The target is a gamma-butyrobetaine hydroxylase-like N-terminal domain-containing protein from Pseudomonadota.

Target sequence: MADEADWPIEIKLSRGGRILTVAWADGARHELAAELLRVESPSAEVQGHSAEQKTIVPGKRQVAIRDVQEVGSYAVRLVFDDGHSTGIYTWPALRAFGDEGAALFAAYEAALAERGLSRG

Starting minibinder sequence: NVLRKLYEKLRPYYSSYEDFLEDMARALNLLKGDEPVRVLAAKFGKGIRSRSVRRVDGKLNIYVDSDEDKFIVIVSEEELREDLKSL

In silico complex, binder last:
Amino acid sequence: MADEADWPIEIKLSRGGRILTVAWADGARHELAAELLRVESPSAEVQGHSAEQKTIVPGKRQVAIRDVQEVGSYAVRLVFDDGHSTGIYTWPALRAFGDEGAALFAAYEAALAERGLSRG
Amino acid sequence: NVLRKLYEKLRPYYSSYEDFLEDMARALNLLKGDEPVRVLAAKFGKGIRSRSVRRVDGKLNIYVDSDEDKFIVIVSEEELREDLKSL
């Protein structure tokens, strides 16, 4: 069983869909940008089957989350307004996005720059 | 207690603590397995479009769709029922 610190006590989507907020039992609170969640989606479409297969997804500056759907008791599916809906975000994954999101996004921006691509 | 903590999160959506307690007690009485219990937005009168409660693995997921946001608050079913009994 997940311990109390790993279980969310609140999941909130802003009306514009640009920010997903997750509050945790240990008192942590993370505001997760839709762009971050989209470009780092855990979907195989983005991540592939290995790190070498990961897709660097450009043009998502304006993306929004349209819906948050439960998956069992362990995750949510996020439905984005660009049609992407195949990512399943487990509670540990959402926690990691909160803890490491800035580093993940910096790496993403660098990967775009290396390829001459843009956030849009 | 769990009731008070939950009310602090939900207080903009209820006219009073007593209305909140009545809503929670009614939702708990109507729960069947994991089927959601839904209340029409007009009953709350505070920009709520809908509210539902669902049992998930010993927790209650309280779903609020309002004019400002959508959110899920997750609380222990056992603790909530215990707090209601103590009133």

All structures and outcomes below are computational predictions, and none has been checked by experiment.

## Variant 1

F71R scores above the starting design. In binder strand 4, Phe71 only rests against target Lys12. Arginine keeps that contact and adds a salt bridge to target Glu10, which appears to outweigh the cost of a positive charge near Lys12. This variant becomes the template, the design on which further changes are made.

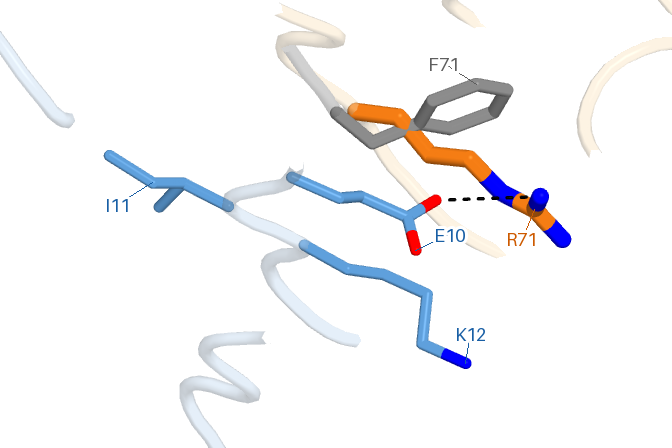
F71R beside target Glu10 and Lys12, with the old side chain in gray, the new one in orange and target residues in blue. The close-ups each come from a single predicted structure, whose polar contacts are dashed; the description keeps to bonds found in a majority of the models.

## Variant 2

D57H+D69E+R71F ranks worse than the template. Binder Glu69 gains a salt bridge to target Lys12, but Phe71 gives up the one to Glu10. His57 lies against target Gly72 and Ser73 without the hydrogen bond that aspartate makes to Ser73. The lost polar contacts may outweigh the new one, although the individual effects cannot be separated.

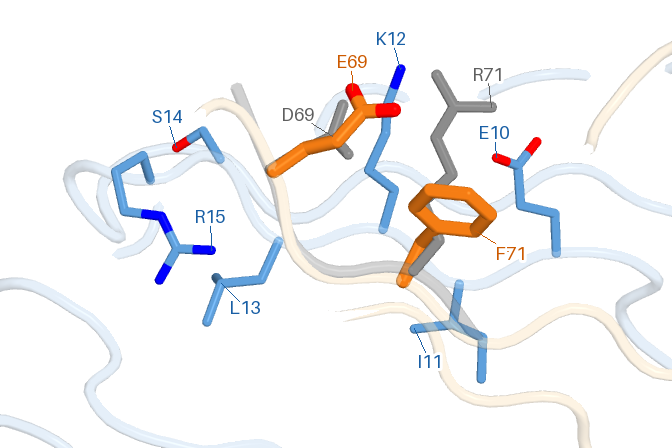
D69E and R71F along target Glu10 to Arg15.

## Variant 3

K9R+I74F is predicted to stabilize the complex. In binder helix 1, Arg9 keeps the lysine's contact with target Ile9 and its salt bridge to Glu10. In strand 4, Phe74 retains the backbone hydrogen bond to target Ile9 and reaches beyond Pro8 and Ile9 to Ile11 and Trp91. Fuller coverage of this hydrophobic patch is a plausible benefit, though neither change is tested alone. Both enter the template.

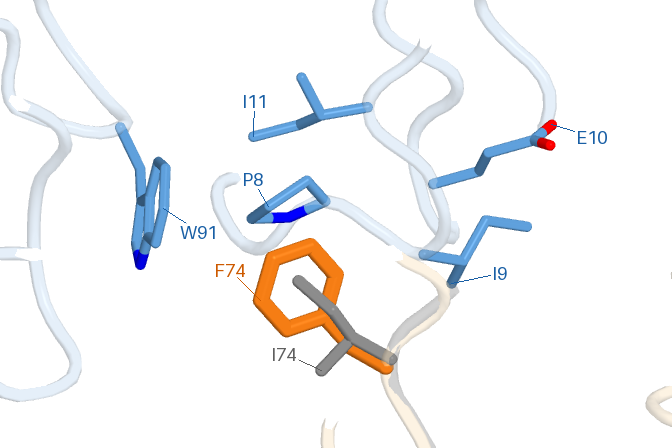
I74F among target Pro8, Ile9, Ile11 and Trp91.

## Variant 4

V73K scores far below the template. Val73, in binder strand 4, touches target Glu10, and lysine adds a salt bridge to the same residue. Binder Arg71 also comes close to the like charge of target Lys12, but favorable variants share that feature, so the contacts do not explain so large a drop.

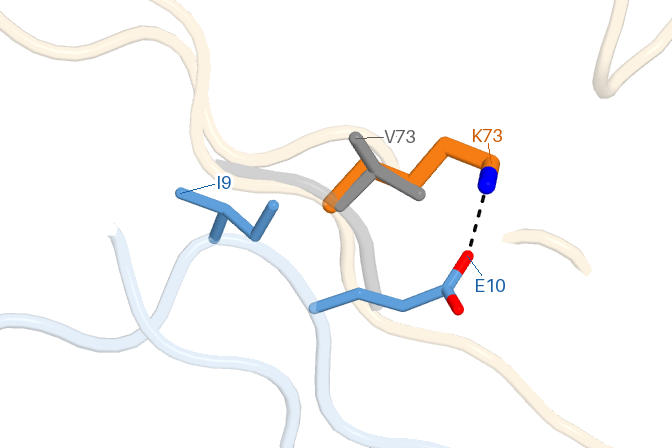
V73K next to target Ile9 and Glu10.

## Variant 5

R9K+D69E+K70I is computed to be unfavorable. Binder Lys9 keeps the salt bridge to target Glu10 but loses contact with Ile9, while Glu69 makes the same contacts as aspartate. Ile70 replaces a positive charge near target Arg15 with packing against Leu13 and Arg15, and binder Tyr63 shifts its hydrogen bond from target Glu70 to Asp67. The decline cannot be assigned to any one change.

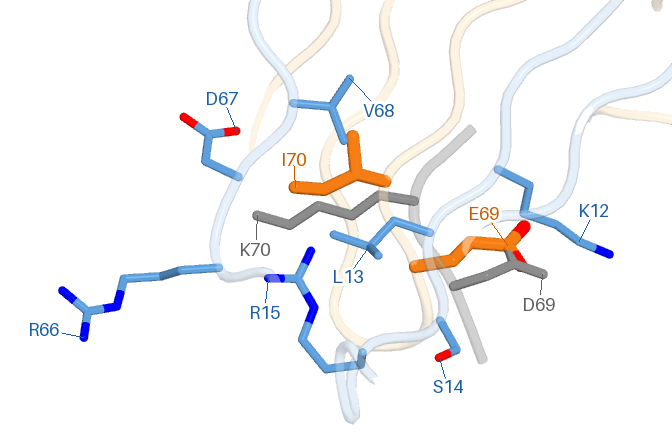
K70I and D69E near target Lys12, Leu13, Arg15 and Asp67.

## Variant 6

R49F+D57K+S66P is predicted to destabilize the complex strongly. Binder Phe49 removes a like charge near target Arg15, but Lys57 loses the hydrogen bond to Ser73. Pro66, in strand 3, lacks the serine's backbone hydrogen bond to Arg15, and binder Asp65, Glu68 and Asp69 lose their bonds to that arginine too. Proline restricts the backbone and has no amide hydrogen, so it may distort this whole segment.

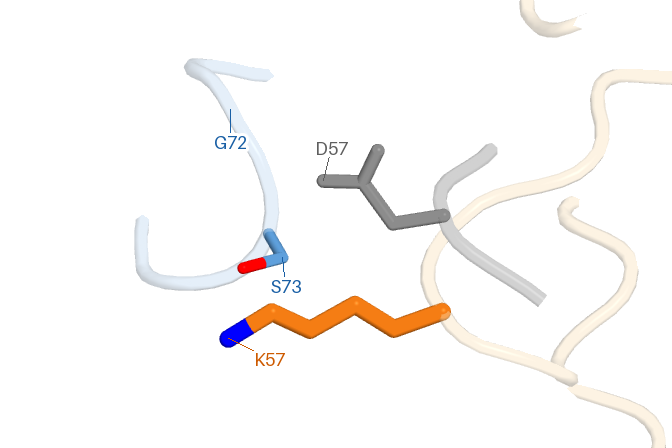
D57K beside target Gly72 and Ser73.

## Variant 7

I48V+D57G+K70I ranks better than the template. Binder loop position 48 has no lasting contact with the target before or after, and Gly57 gives up the contacts with target Ser73. Ile70 keeps the backbone hydrogen bond to target Leu13, adds nonpolar contact with it and removes the charge near Arg15, which may compensate. Binder Tyr63 again switches from target Glu70 to Asp67. All three changes are carried forward.

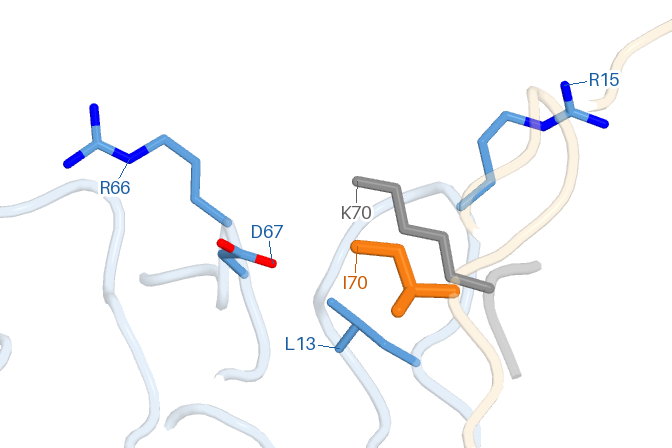
K70I with target Leu13, Arg15, Arg66 and Asp67.

## Variant 8

The reversion I70K scores below the template. The backbone bond to target Leu13 persists, but the side chain leaves Leu13 and lies against the positively charged Arg15. Binder Tyr63 returns from target Asp67 to Glu70. This single change shows that isoleucine is preferred in this setting, probably because it suits the leucine and avoids repelling the arginine.

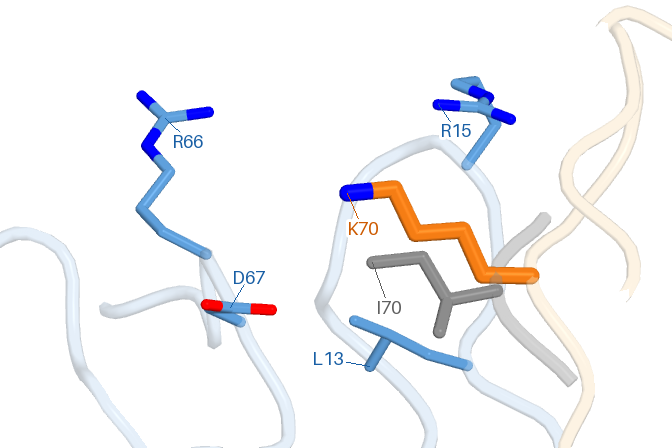
I70K with target Leu13, Arg15, Arg66 and Asp67.

## Variant 9

With F74P, the design ranks far worse. In the template, binder Phe74 contacts target Trp7, Pro8, Ile9, Ile11 and Trp91, whereas proline reaches only Ile9. The backbone hydrogen bond to Ile9 also disappears. The penalty likely reflects both an uncovered hydrophobic patch and broken pairing between the binder and target strands.

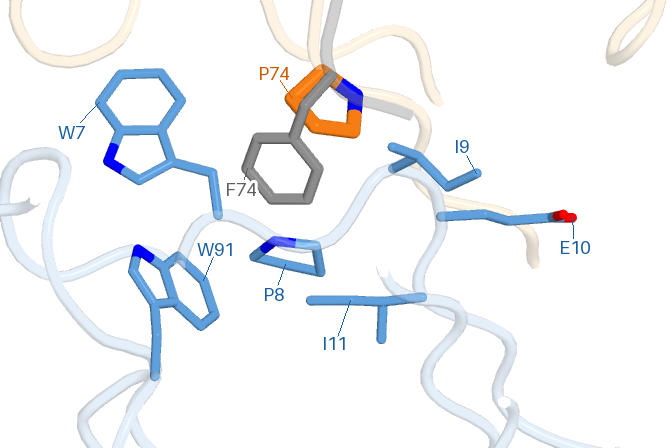
F74P facing target Trp7 to Ile11 and Trp91.

## Variant 10

R9W is computed to be unfavorable. Binder Arg9 lies against target Ile9 and Glu10 and forms a salt bridge with the latter, while tryptophan merely grazes Glu10. Binder Arg71 and Phe74 also lose packing against target Glu10 and Trp7, respectively. A flexible, positive side chain seems better suited to this acidic site than a bulky, neutral ring.

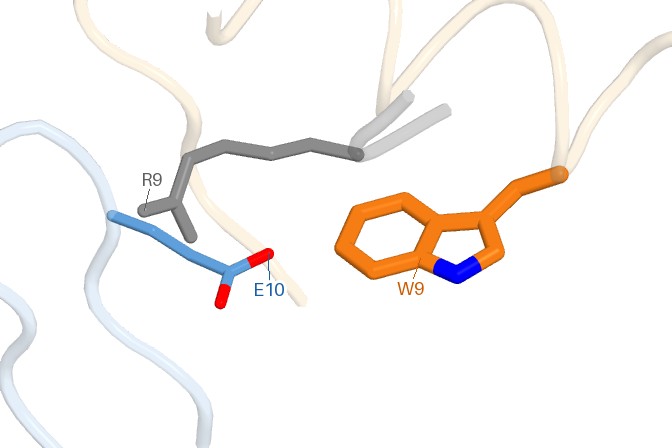
R9W near target Glu10, with the old binder superposed on the new pose.

## Variant 11

E68R+D69S+V73A scores far below the template. In the binder loop, Arg68 keeps the backbone hydrogen bond with target Arg15 but forfeits the glutamate's salt bridge to it. Ser69 still touches target Lys12 and gains a backbone hydrogen bond to Arg15. Ala73, like valine here, makes only glancing contact with target Ile9 and Glu10. The charge reversal may be costly, and alanine may support the strand less well, but neither effect is isolated.

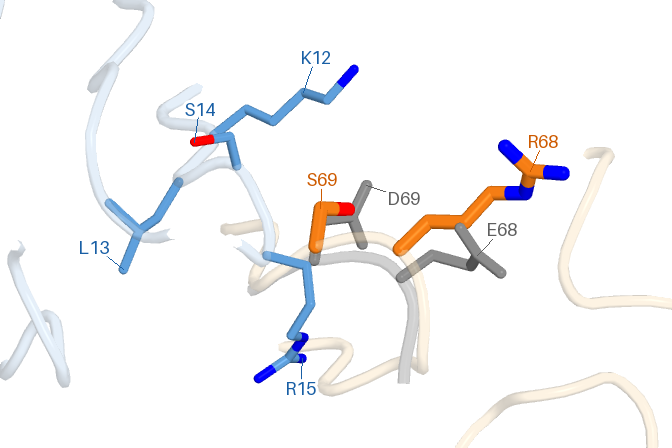
D69S and E68R along target Lys12 to Arg15.

## Variant 12

I72S+F74W is predicted to destabilize the complex. Both binder positions keep their backbone hydrogen bonds, and Trp74 covers much the same patch as phenylalanine, trading packing against target Ile9 for Glu10. These modest differences do not identify a cause. The larger ring may fit less well, or serine may weaken strand 4 by replacing a branched, nonpolar side chain.

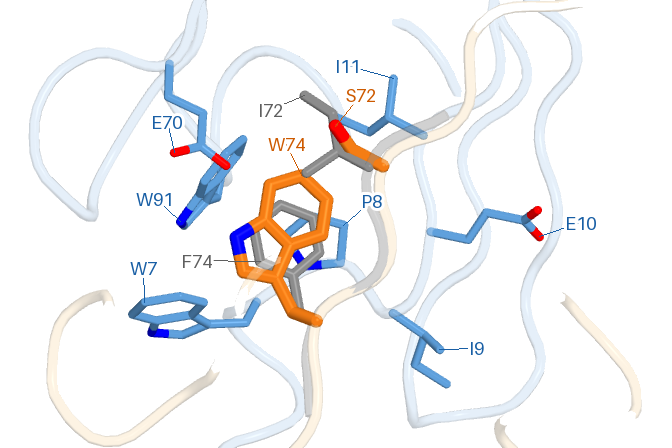
F74W and I72S near target Trp7 to Ile11, Glu70 and Trp91.

## Variant 13

R54E+D69R ranks far worse than the template. Before the changes, Arg54 in binder strand 2 forms a salt bridge with target Glu70, and Asp69 sits against target Lys12. The variant cannot be placed reliably on the target, so its contacts are unknown. In the template's arrangement, both reversals would bring like charges together, which could account for the result.

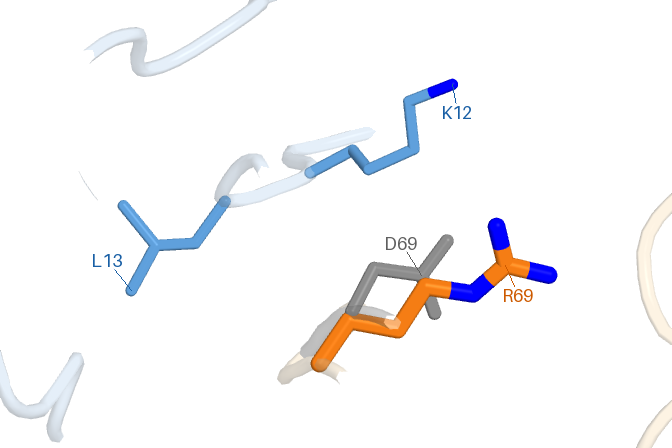
D69R with target Lys12 and Leu13.

## Variant 14

R54Y+I70M+I72N is computed to be strongly unfavorable. Binder Tyr54 replaces the salt bridge to target Glu70 with a hydrogen bond and packing, while Met70 preserves the contacts with target Leu13. Asn72 keeps the backbone pairing with target Ile11 and adds a side-chain hydrogen bond to its backbone. Loss of the charge pair, or of nonpolar bulk at position 72, may outweigh the added bonds.

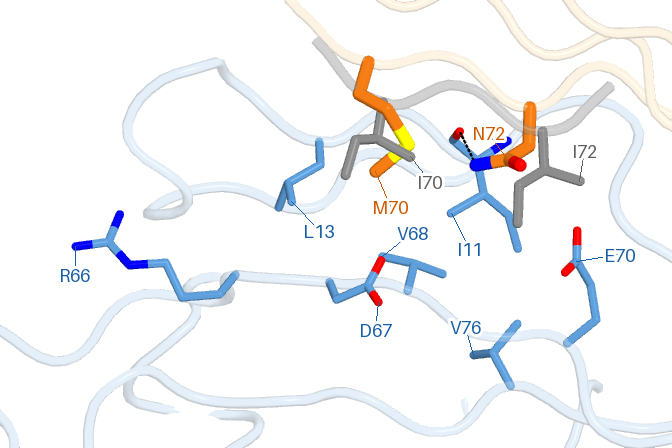
I70M and I72N near target Ile11, Leu13, Val68 and Glu70.

## Variant 15

K59V scores about level with the template. In binder strand 3, either side chain rests against target Trp7, and valine also touches Met1. The lysine's charge therefore seems dispensable, and the added contact with the target's N-terminus brings no evident benefit. The template keeps Lys59.

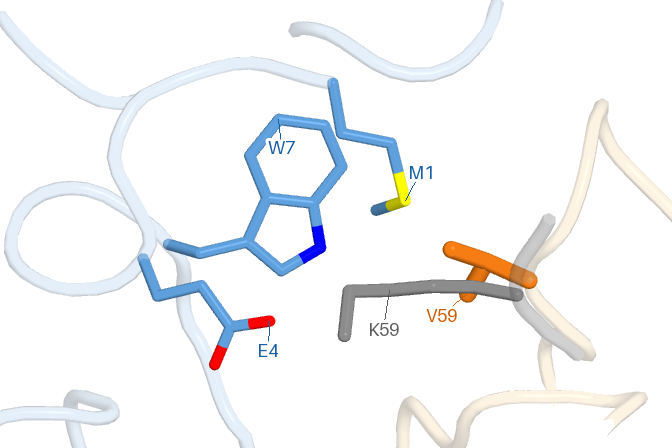
K59V beside target Met1, Glu4 and Trp7.

## Variant 16

G57D+Y63R+I70K scores above the template. Binder Asp57 restores the hydrogen bond and packing with target Ser73. In strand 3, Arg63 replaces the tyrosine's hydrogen bond to target Asp67 with a salt bridge and also bonds to the backbone of Val68. Lys70 now lies against target Leu13 without the close approach to Arg15 seen in variant 8. The new polar contacts may offset any remaining cost of lysine, and all three changes pass into the template together.

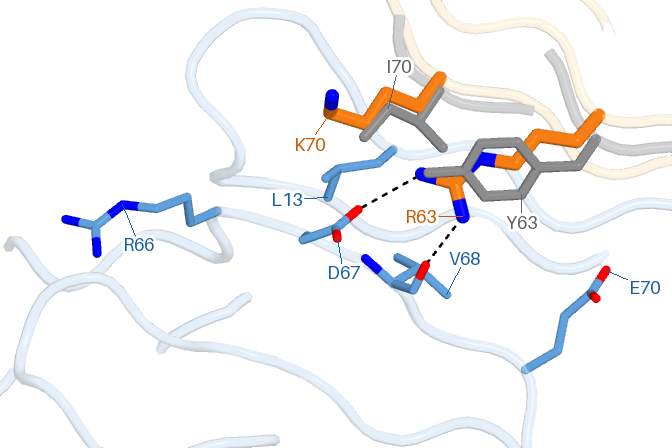
I70K and Y63R near target Leu13, Asp67, Val68 and Glu70.

## Variant 17

N61D is predicted to destabilize the complex severely. Asn61, in binder strand 3, touches target Glu70 and forms a hydrogen bond with it. Aspartate has nearly the same shape but puts a negative charge in place of the donor group. Binder Arg63 shifts its salt bridge from target Asp67 to Glu70, and Lys70 pairs with Asp67 instead. The rearrangement apparently cannot make up for the repulsion and the lost bond.

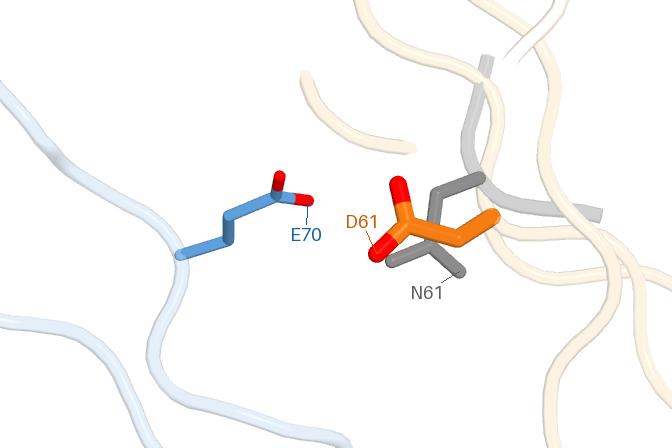
N61D next to target Glu70.

## Final design and interface preferences

Variant 16 is the best design overall and ranks far better than the start. It carries K9R+I48V+Y63R+F71R+I74F, and its interface is predicted with confidence.

Final sequence: NVLRKLYERLRPYYSSYEDFLEDMARALNLLKGDEPVRVLAAKFGKGVRSRSVRRVDGKLNIRVDSDEDKRIVFVSEEELREDLKSL

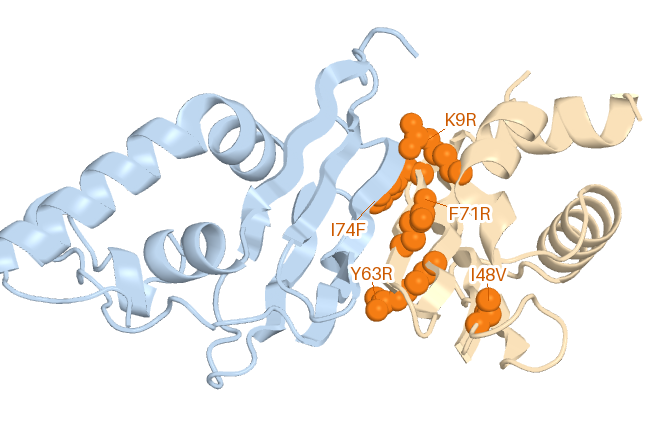
The final complex, with the target in pale blue, the binder in pale orange and side chains that differ from the start as orange spheres.

The predictions favor a binder whose backbone at positions 68, 70, 72 and 74 pairs with target Arg15, Leu13, Ile11 and Ile9. Phenylalanine at 74 covers the hydrophobic patch that includes target Trp91, and the best designs retain branched, nonpolar residues at 72 and 73. Position 70 may depend on its surroundings: isoleucine outscores lysine in a direct comparison, yet lysine is accommodated alongside Asp57 and Arg63.

Around this strand, the predictions favor complementary polar groups. Binder arginines at 9 and 71 meet target Glu10, Arg63 meets target Asp67, and Arg54 and neutral Asn61 meet target Glu70. Acidic binder residues at 68 and 57 engage target Arg15 and Ser73, while position 59 accepts lysine or valine.

Single changes argue against proline at 74, aspartate at 61, lysine at 73 and tryptophan at 9. Proline at 66, polar residues at 72 and charge reversals at 54, 68 or 69 also look unfavorable, although that evidence comes only from combined changes.